# Minibinder against DNA protection during starvation protein 2

The target was DNA protection during starvation protein 2 from Bacteroidota.

Target sequence: MKPDLGITQKNLTAVHKILNGVLADGNILYIKLRKFHWNLSGDNFMELHLLFEDQYTQVGEAVDEVAERISTLGGTAIGTSIEFAKESQLKETPGKVPDTQGMLKELVADHETIVKSLRDNLDKVEEDHNDAGTADFLNGLMQEHEKMAWKLRKYFKES

Starting binder sequence: MTIEEALAELKAAIKSGQGQEIAKELLLKYFLEGDKENFAKVMRELMKKDFVPDFTIADLLKEQQ

Predicted starting complex, target first:
Amino acid sequence: MKPDLGITQKNLTAVHKILNGVLADGNILYIKLRKFHWNLSGDNFMELHLLFEDQYTQVGEAVDEVAERISTLGGTAIGTSIEFAKESQLKETPGKVPDTQGMLKELVADHETIVKSLRDNLDKVEEDHNDAGTADFLNGLMQEHEKMAWKLRKYFKES
Amino acid sequence: MTIEEALAELKAAIKSGQGQEIAKELLLKYFLEGDKENFAKVMRELMKKDFVPDFTIADLLKEQQ
């Protein structure tokens, strides 16, 4: 049964596509956080091991909420590793494990990429697709990623 | 002191503005004792409250040379 939510099917289809892109980014970030969590070493191992675990747990919960939002709007969430890799803008590096500073740099960049994408997409869903509810949802997710990036920056050895 | 008492002290210290000092004391204590479980419990409480330590264990150990 298709929902009757006061949004055209054309606009719902556009929102579903945007949300599936967000879902893909979240799943790839989840995988990267787990990879780095497994392969951490160095001076701040205990703190960062726990921080990466906290972040992939939070990201895992967030991707579940994205998938449920898609379903709530009558869409189908993508759900295979092949789809996530194809639809995500995040880069993976098979066979390579950076040192701790490299891990932090990469994760901060990934969160920032997601933040910029969410900022653009929340404007689109509200202004172009008549979906203020999804704009509010994306705004909350953007703030979560901003905070996660802020916590990671604390462990950089820079000014 | 039990972990429950330590976490209660930490929660109170965060509310009173002394969270950095108590977090430092507890994390260093459990690190030096090799108590990975209680170290993790303190870190999880800090993350739950969005409290970010202004220190790292590595830096504290360097101060002792």

All structures and all effects of sequence changes described here were predicted by computer, not measured.

## The binder's loop and helix 3

Our model suggested that D50→E, in the binder's loop between helices 3 and 4, left recognition of the target about the same. D50 had rested against target K147 and formed salt bridges with both K147 and K151. The longer glutamate kept only the K147 contacts, while binder V52 gained a contact with K151 and the backbone of binder I57 hydrogen-bonded to target N44. These gains may have offset the lost bridge. The starting design remained the template, the best design so far on which each mutant was built.

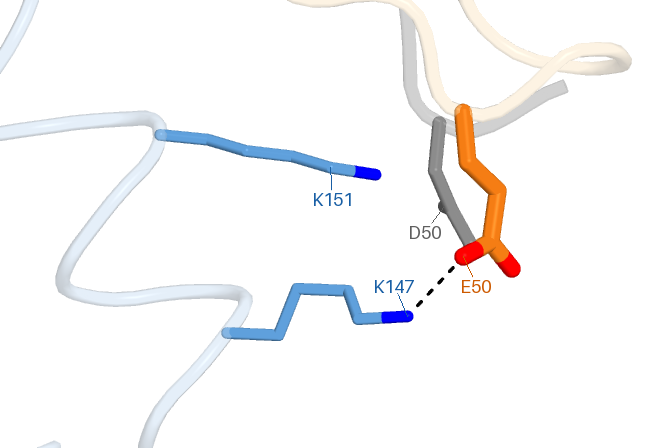
D50→E beside target K147 and K151, with the old side chain in gray, the new one in orange and target residues in blue. Dashes in these pictures mark polar contacts in a single prediction; the description keeps to bonds found in a majority of the models.

The paired replacements A40→W and T56→V were computed to be strongly negative for binding. In the template, A40 on helix 3 lay against target L50, and T56 in the loop touched target N44 and Y155 and hydrogen-bonded to N44. The mutant could not be placed reliably on the target. Tryptophan may have been too bulky, and valine lacks threonine's hydroxyl, but the two effects could not be separated. Neither replacement was kept.

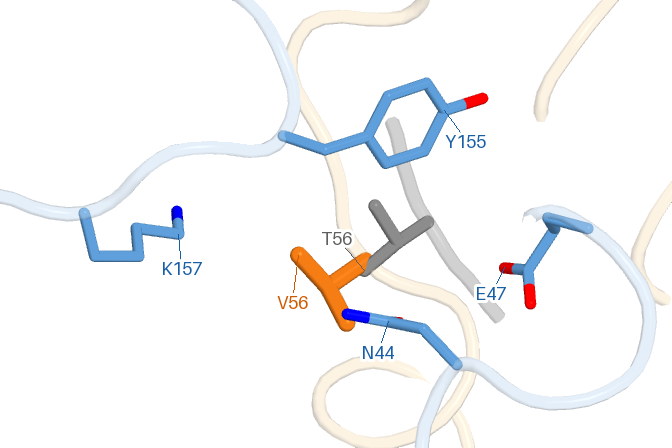
T56→V with target N44, E47, Y155 and K157.

Bearing F39→W, the binder was predicted to bind much less strongly than the template. F39, on helix 3, had covered target M46 and L50, a hydrophobic pair well suited to a phenyl ring. With tryptophan the model found no dependable binding arrangement, perhaps because the larger ring system did not fit the same space.

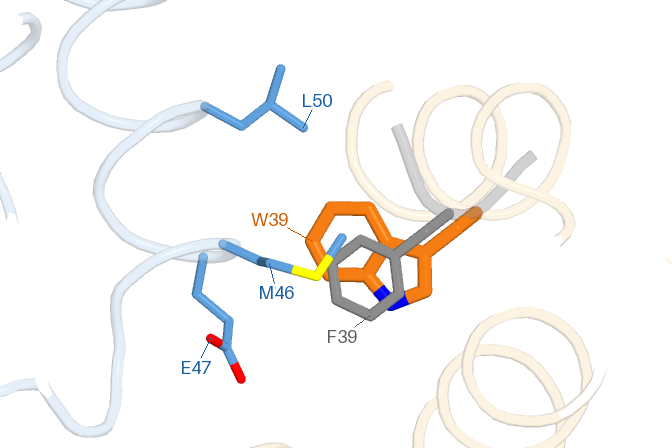
F39→W with target M46, E47 and L50.

With F39→M, the modelled hold on the target loosened sharply. Methionine is hydrophobic and flexible, yet it too left the binder's position uncertain. Taken with the tryptophan mutant, this suggested that target M46 and L50 called for the particular size and flat shape of phenylalanine, which stayed in the template.

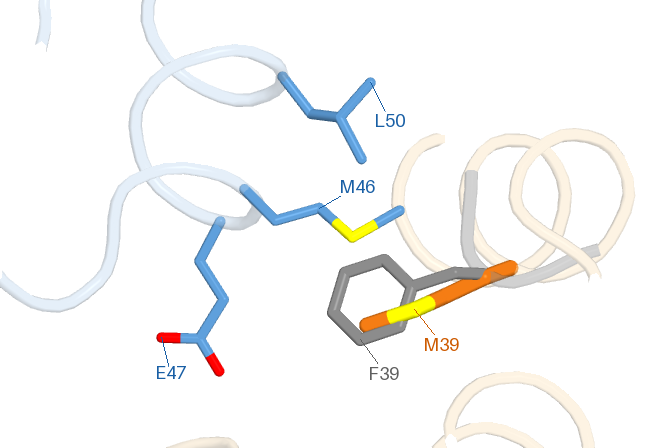
F39→M with target M46, E47 and L50.

Our model suggested that D50→V greatly hindered recognition. Valine cannot form the salt bridges that aspartate had made with target K147 and K151, and no convincing complex emerged. Since glutamate had been tolerated, the missing negative charge was a likely cause, although a branched side chain might also have distorted the loop. D50 was retained.

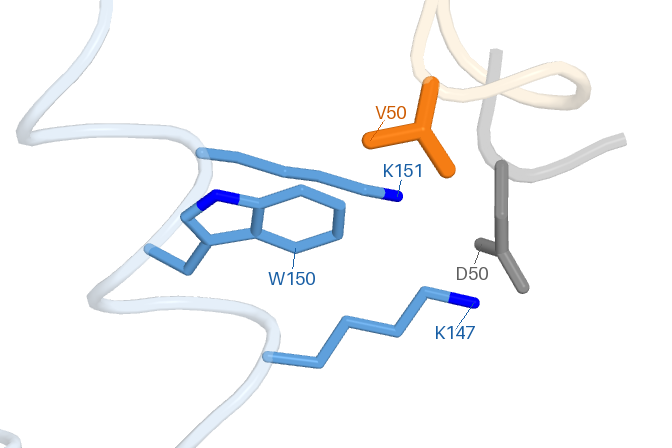
D50→V with target K147, W150 and K151.

## The target's 43–51 stretch and the binder residues around it

Compared with the template, F31→Y together with A58→S was computed to be positive for binding. On binder helix 2, tyrosine lay against target M46 just as phenylalanine had. On helix 4, A58 had only touched target D43, whereas serine kept that contact, hydrogen-bonded to D43 and added a backbone hydrogen bond to target N44. A small hydroxyl side chain suits such a polar loop, but neither replacement was tested alone, so the gain belonged to the pair. This mutant became the template.

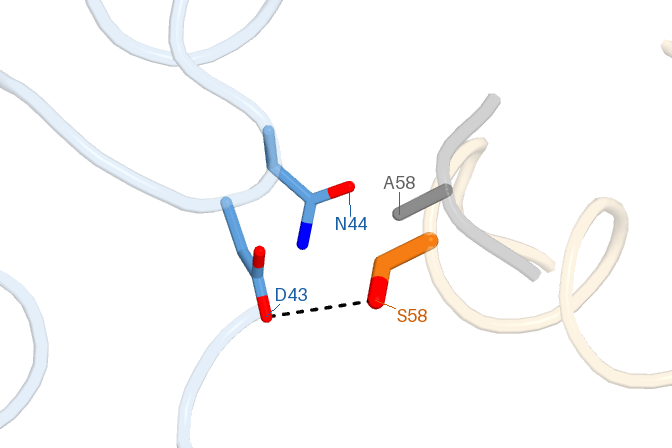
A58→S with target D43 and N44.

Bearing M43→V on helix 3, the binder was expected to bind far more weakly. Binder M43 had reached across to target E47 and L50, and with valine there was no reliable model of the complex. The shorter side chain probably could not span that distance, and branching close to the backbone is also unfavorable in a helix. The replacement was dropped.

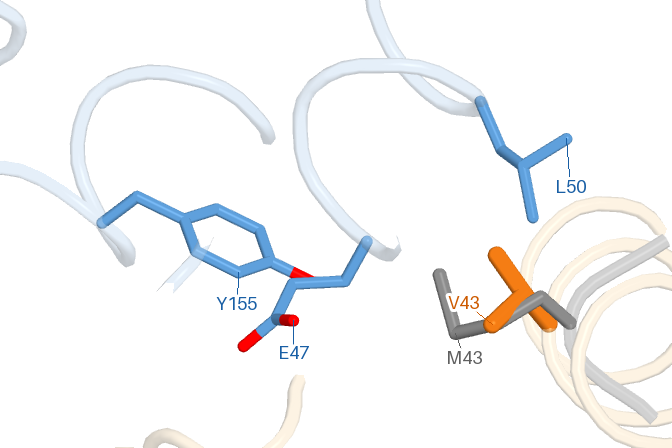
M43→V with target E47, L50 and Y155.

With T56→Y, the predicted hold loosened greatly. Tyrosine kept threonine's contacts with target N44 and Y155, reached K157 and hydrogen-bonded to the backbone of Y155. Its neighbors fared less well: binder I57 no longer rested on target E47, and S58 lost its hydrogen bonds to target D43 and N44. The large ring may have gained its own contacts by pushing the start of helix 4 out of place. T56 stayed.

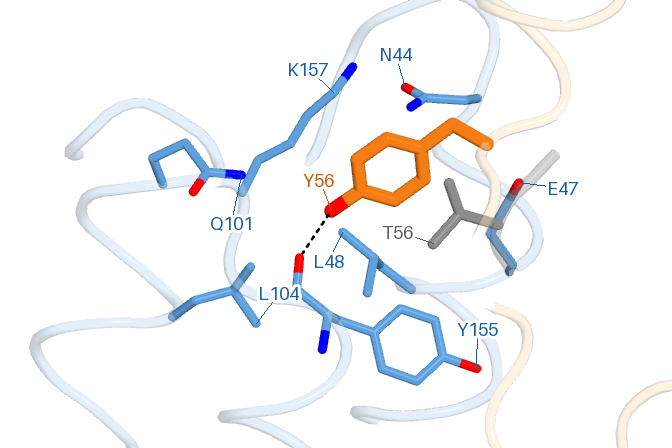
T56→Y with target N44, E47, L48, Q101, L104, Y155 and K157.

Our model suggested that M43→F enhanced recognition. Phenylalanine kept methionine's contacts with target E47 and L50 and extended to L51, while binder M47 gave up target L50 and met K151. Fuller coverage of the two leucines by a rigid hydrophobic ring plausibly explained the gain. The mutant improved even though S58 lost both hydrogen bonds, so those bonds appeared dispensable here. It became the new template.

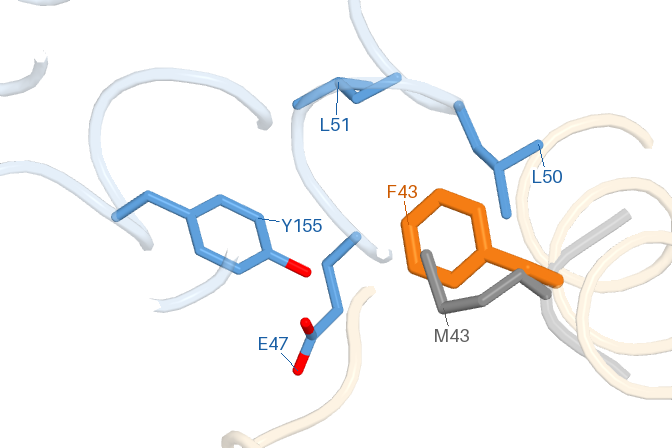
M43→F with target E47, L50, L51 and Y155.

The combination of F43→M and S58→Q was computed to be strongly negative for binding. Restoring methionine gave up the contact with target L51, and binder M47 moved back from target K151 to L50. Glutamine lay against target D43, where serine had only grazed D43 and N44, but formed no hydrogen bond. Undoing the previous gain probably accounted for part of the drop, and the longer side chain at 58 may have added to it. The template kept F43 and S58.

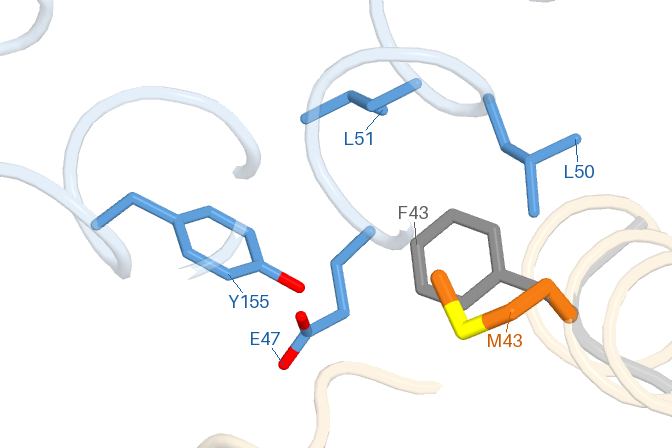
F43→M with target E47, L50, L51 and Y155.

## The interface margins and the target's 147–155 helix

Bearing N38→S, the binder was predicted to bind with essentially unchanged strength. Neither asparagine nor serine at this helix 3 position made a consistent contact with the target, which fitted the lack of effect. The replacement was not carried forward.

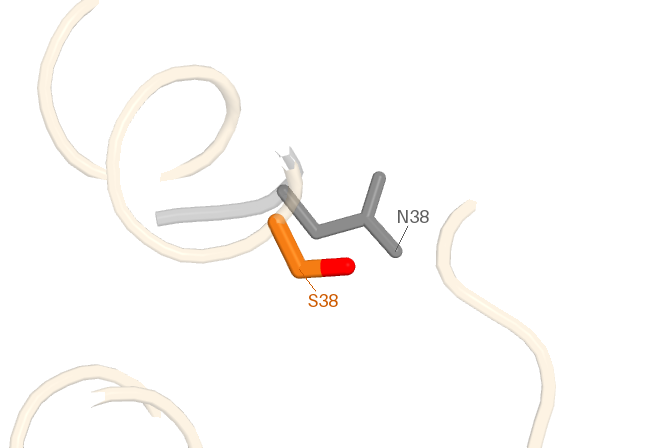
N38→S, with no target residue near enough to be drawn.

With P53→W in the binder's loop, the modelled hold loosened. Proline had made no lasting target contact. Tryptophan lay against target K151, K154 and Y155, with a hydrogen bond to Y155 and another from its backbone to K154. Elsewhere, binder M47 regained target L50 and S58 regained its backbone bond to target N44. However, binder F43 lost target L51, binder M47 lost K151, and binder D50 no longer packed against K147. Adding bulk and removing proline's rigidity may have shifted the binder away from more valuable contacts, and P53 was kept.

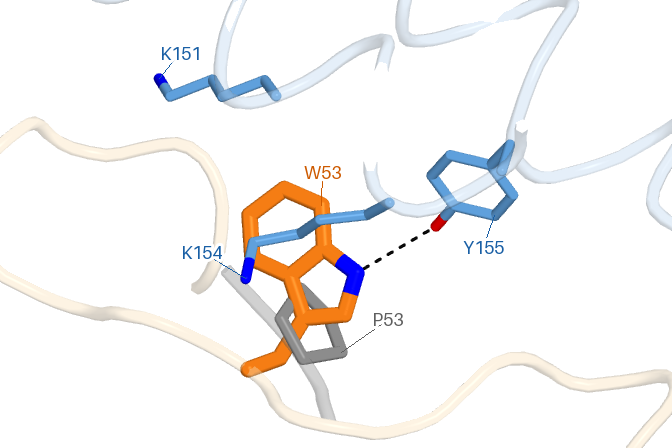
P53→W with target K151, K154 and Y155.

Our model suggested that the loop replacements D50→E and F55→Y together greatly hindered recognition. Glutamate again engaged only target K147, where aspartate had engaged K147 and K151. Binder M47 lost a backbone hydrogen bond to K151, while I57 and S58 gained hydrogen bonds to target N44. Neither residue at binder position 55 touched the target consistently. Because D50→E had been neutral in the starting design, the tyrosine may have disturbed the loop, but glutamate could also have cost more in this template. Both were discarded.

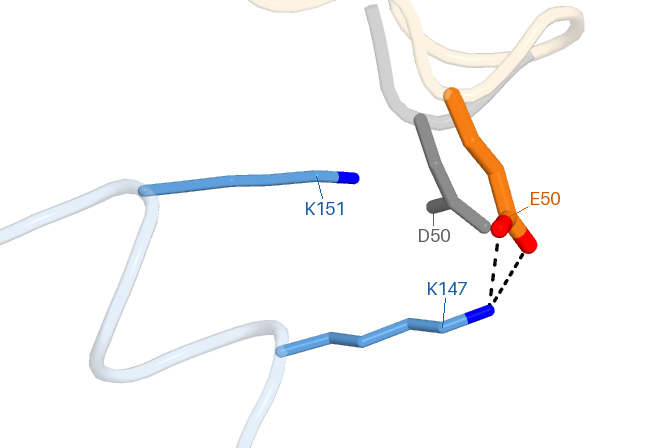
D50→E, from the mutant that also carried F55→Y, with target K147 and K151.

Against the same template, F39→L with D50→E was computed to be strongly negative for binding. The replacements altered both the ring covering target M46 and L50 and the acid bridging K147 and K151, and the binder could not be positioned with confidence. The result agreed with the earlier sensitivity of position 39, although leucine was not tested alone. The template was unchanged.

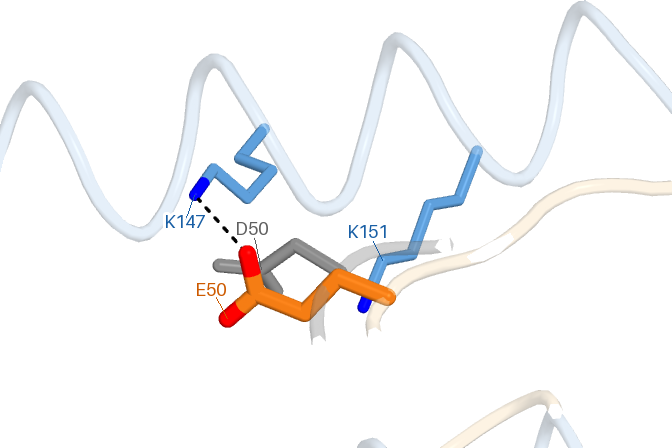
D50→E, from the mutant that also carried F39→L, with target K147 and K151.

## The hydrophobic contacts and binder helix 2

Bearing F43→W, the binder was predicted to bind much less strongly. Tryptophan kept phenylalanine's contacts with target E47, L50 and L51, reached Y155 and hydrogen-bonded to D54, and binder S58 recovered its two hydrogen bonds. However, binder M47 lost its contacts with target L51 and D54 and its backbone bond to K151. The larger ring seemed to crowd out this neighbor one helical turn away. Of the residues tried at 43, phenylalanine appeared to fill the space best, and it stayed.

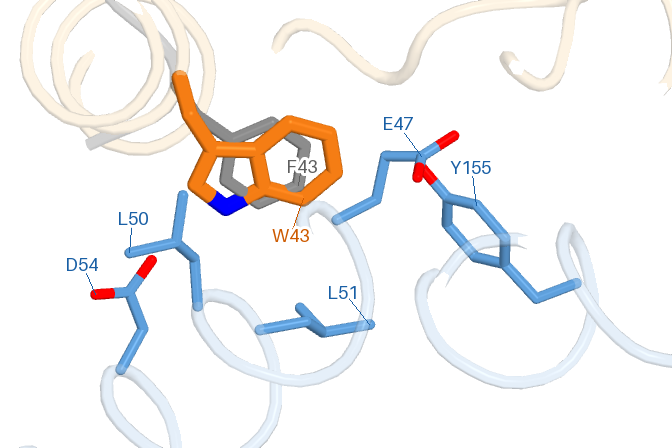
F43→W with target E47, L50, L51, D54 and Y155.

With V52→S, the predicted hold loosened. Valine in the binder's loop had rested on target W150 and K154, whereas serine touched only W150. Binder M47 also lost target L51, and binder D50 lost its packing against K151, although I57 and S58 gained backbone bonds to target N44. A small polar residue was probably a poor partner for a tryptophan ring and the hydrocarbon part of a lysine. V52 was retained.

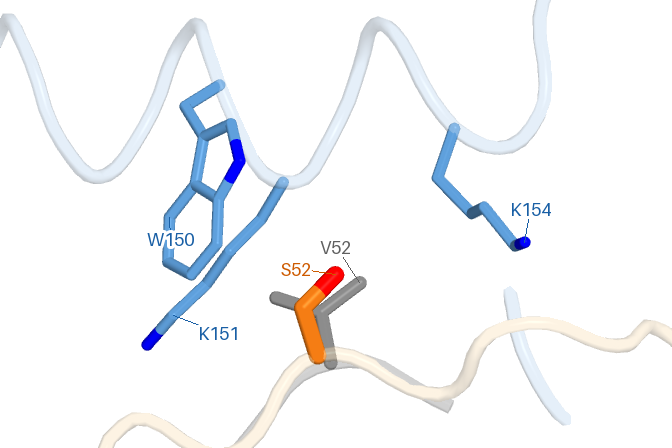
V52→S with target W150, K151 and K154.

Our model suggested that I22→A, on binder helix 2, enhanced recognition. Neither residue made a consistent target contact. Elsewhere, binder V52 gained target Y155, and I57 stopped packing on target E47. The contacts did not clearly explain the gain, though a smaller side chain may have let the binder's helices settle differently. The replacement was kept.

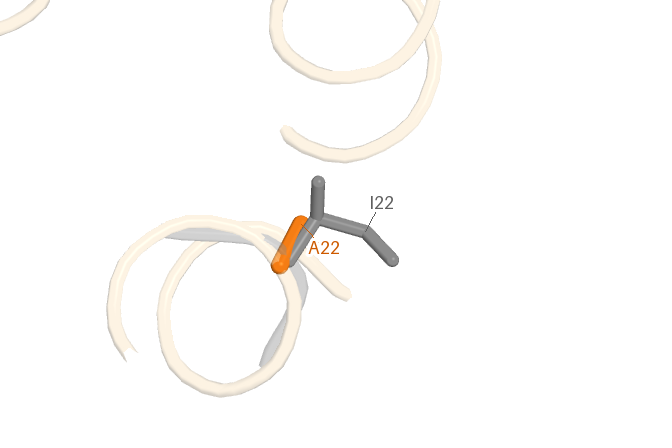
I22→A, with no target residue near enough to be drawn.

## The complex and the target's preferences

The I22→A mutant was the best design overall. It carried I22→A, F31→Y, M43→F and A58→S, had a confidently modelled interface and was predicted to bind far better than the starting design.

Final binder sequence: MTIEEALAELKAAIKSGQGQEAAKELLLKYYLEGDKENFAKVFRELMKKDFVPDFTISDLLKEQQ

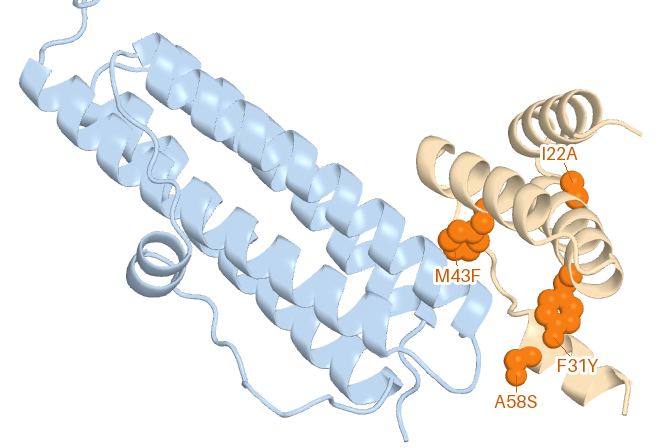
The whole final complex, with the target in pale blue, the binder in pale orange and the side chains that differ from the start as orange spheres.

The predictions favored closely fitted hydrophobic side chains over target M46, L50 and L51. Phenylalanine did best at binder positions 39 and 43, accompanied by Y31, A40 and M47. Along the target's 147–155 helix, they favored an acid at binder position 50, with aspartate bridging both K147 and K151, and a compact hydrophobic residue, V52, against W150 and K154. Near target D43 and N44, the best design used the small polar residues T56 and S58. It also formed salt bridges from binder R44, D59 and K62 to target E53, K157 and D43, respectively, although those binder positions were never varied.

The predictions argued against tryptophan at binder positions 39, 43 and 53, tyrosine at 56, methionine at 39, valine at 43 or 50, and serine at 52. Extra contacts from a bulky residue repeatedly came with losses at its neighbors, and extra hydrogen bonds to target N44 did not reliably signal improvement. The modelled interface favored side chains that filled the available space while leaving the surrounding contacts largely in place.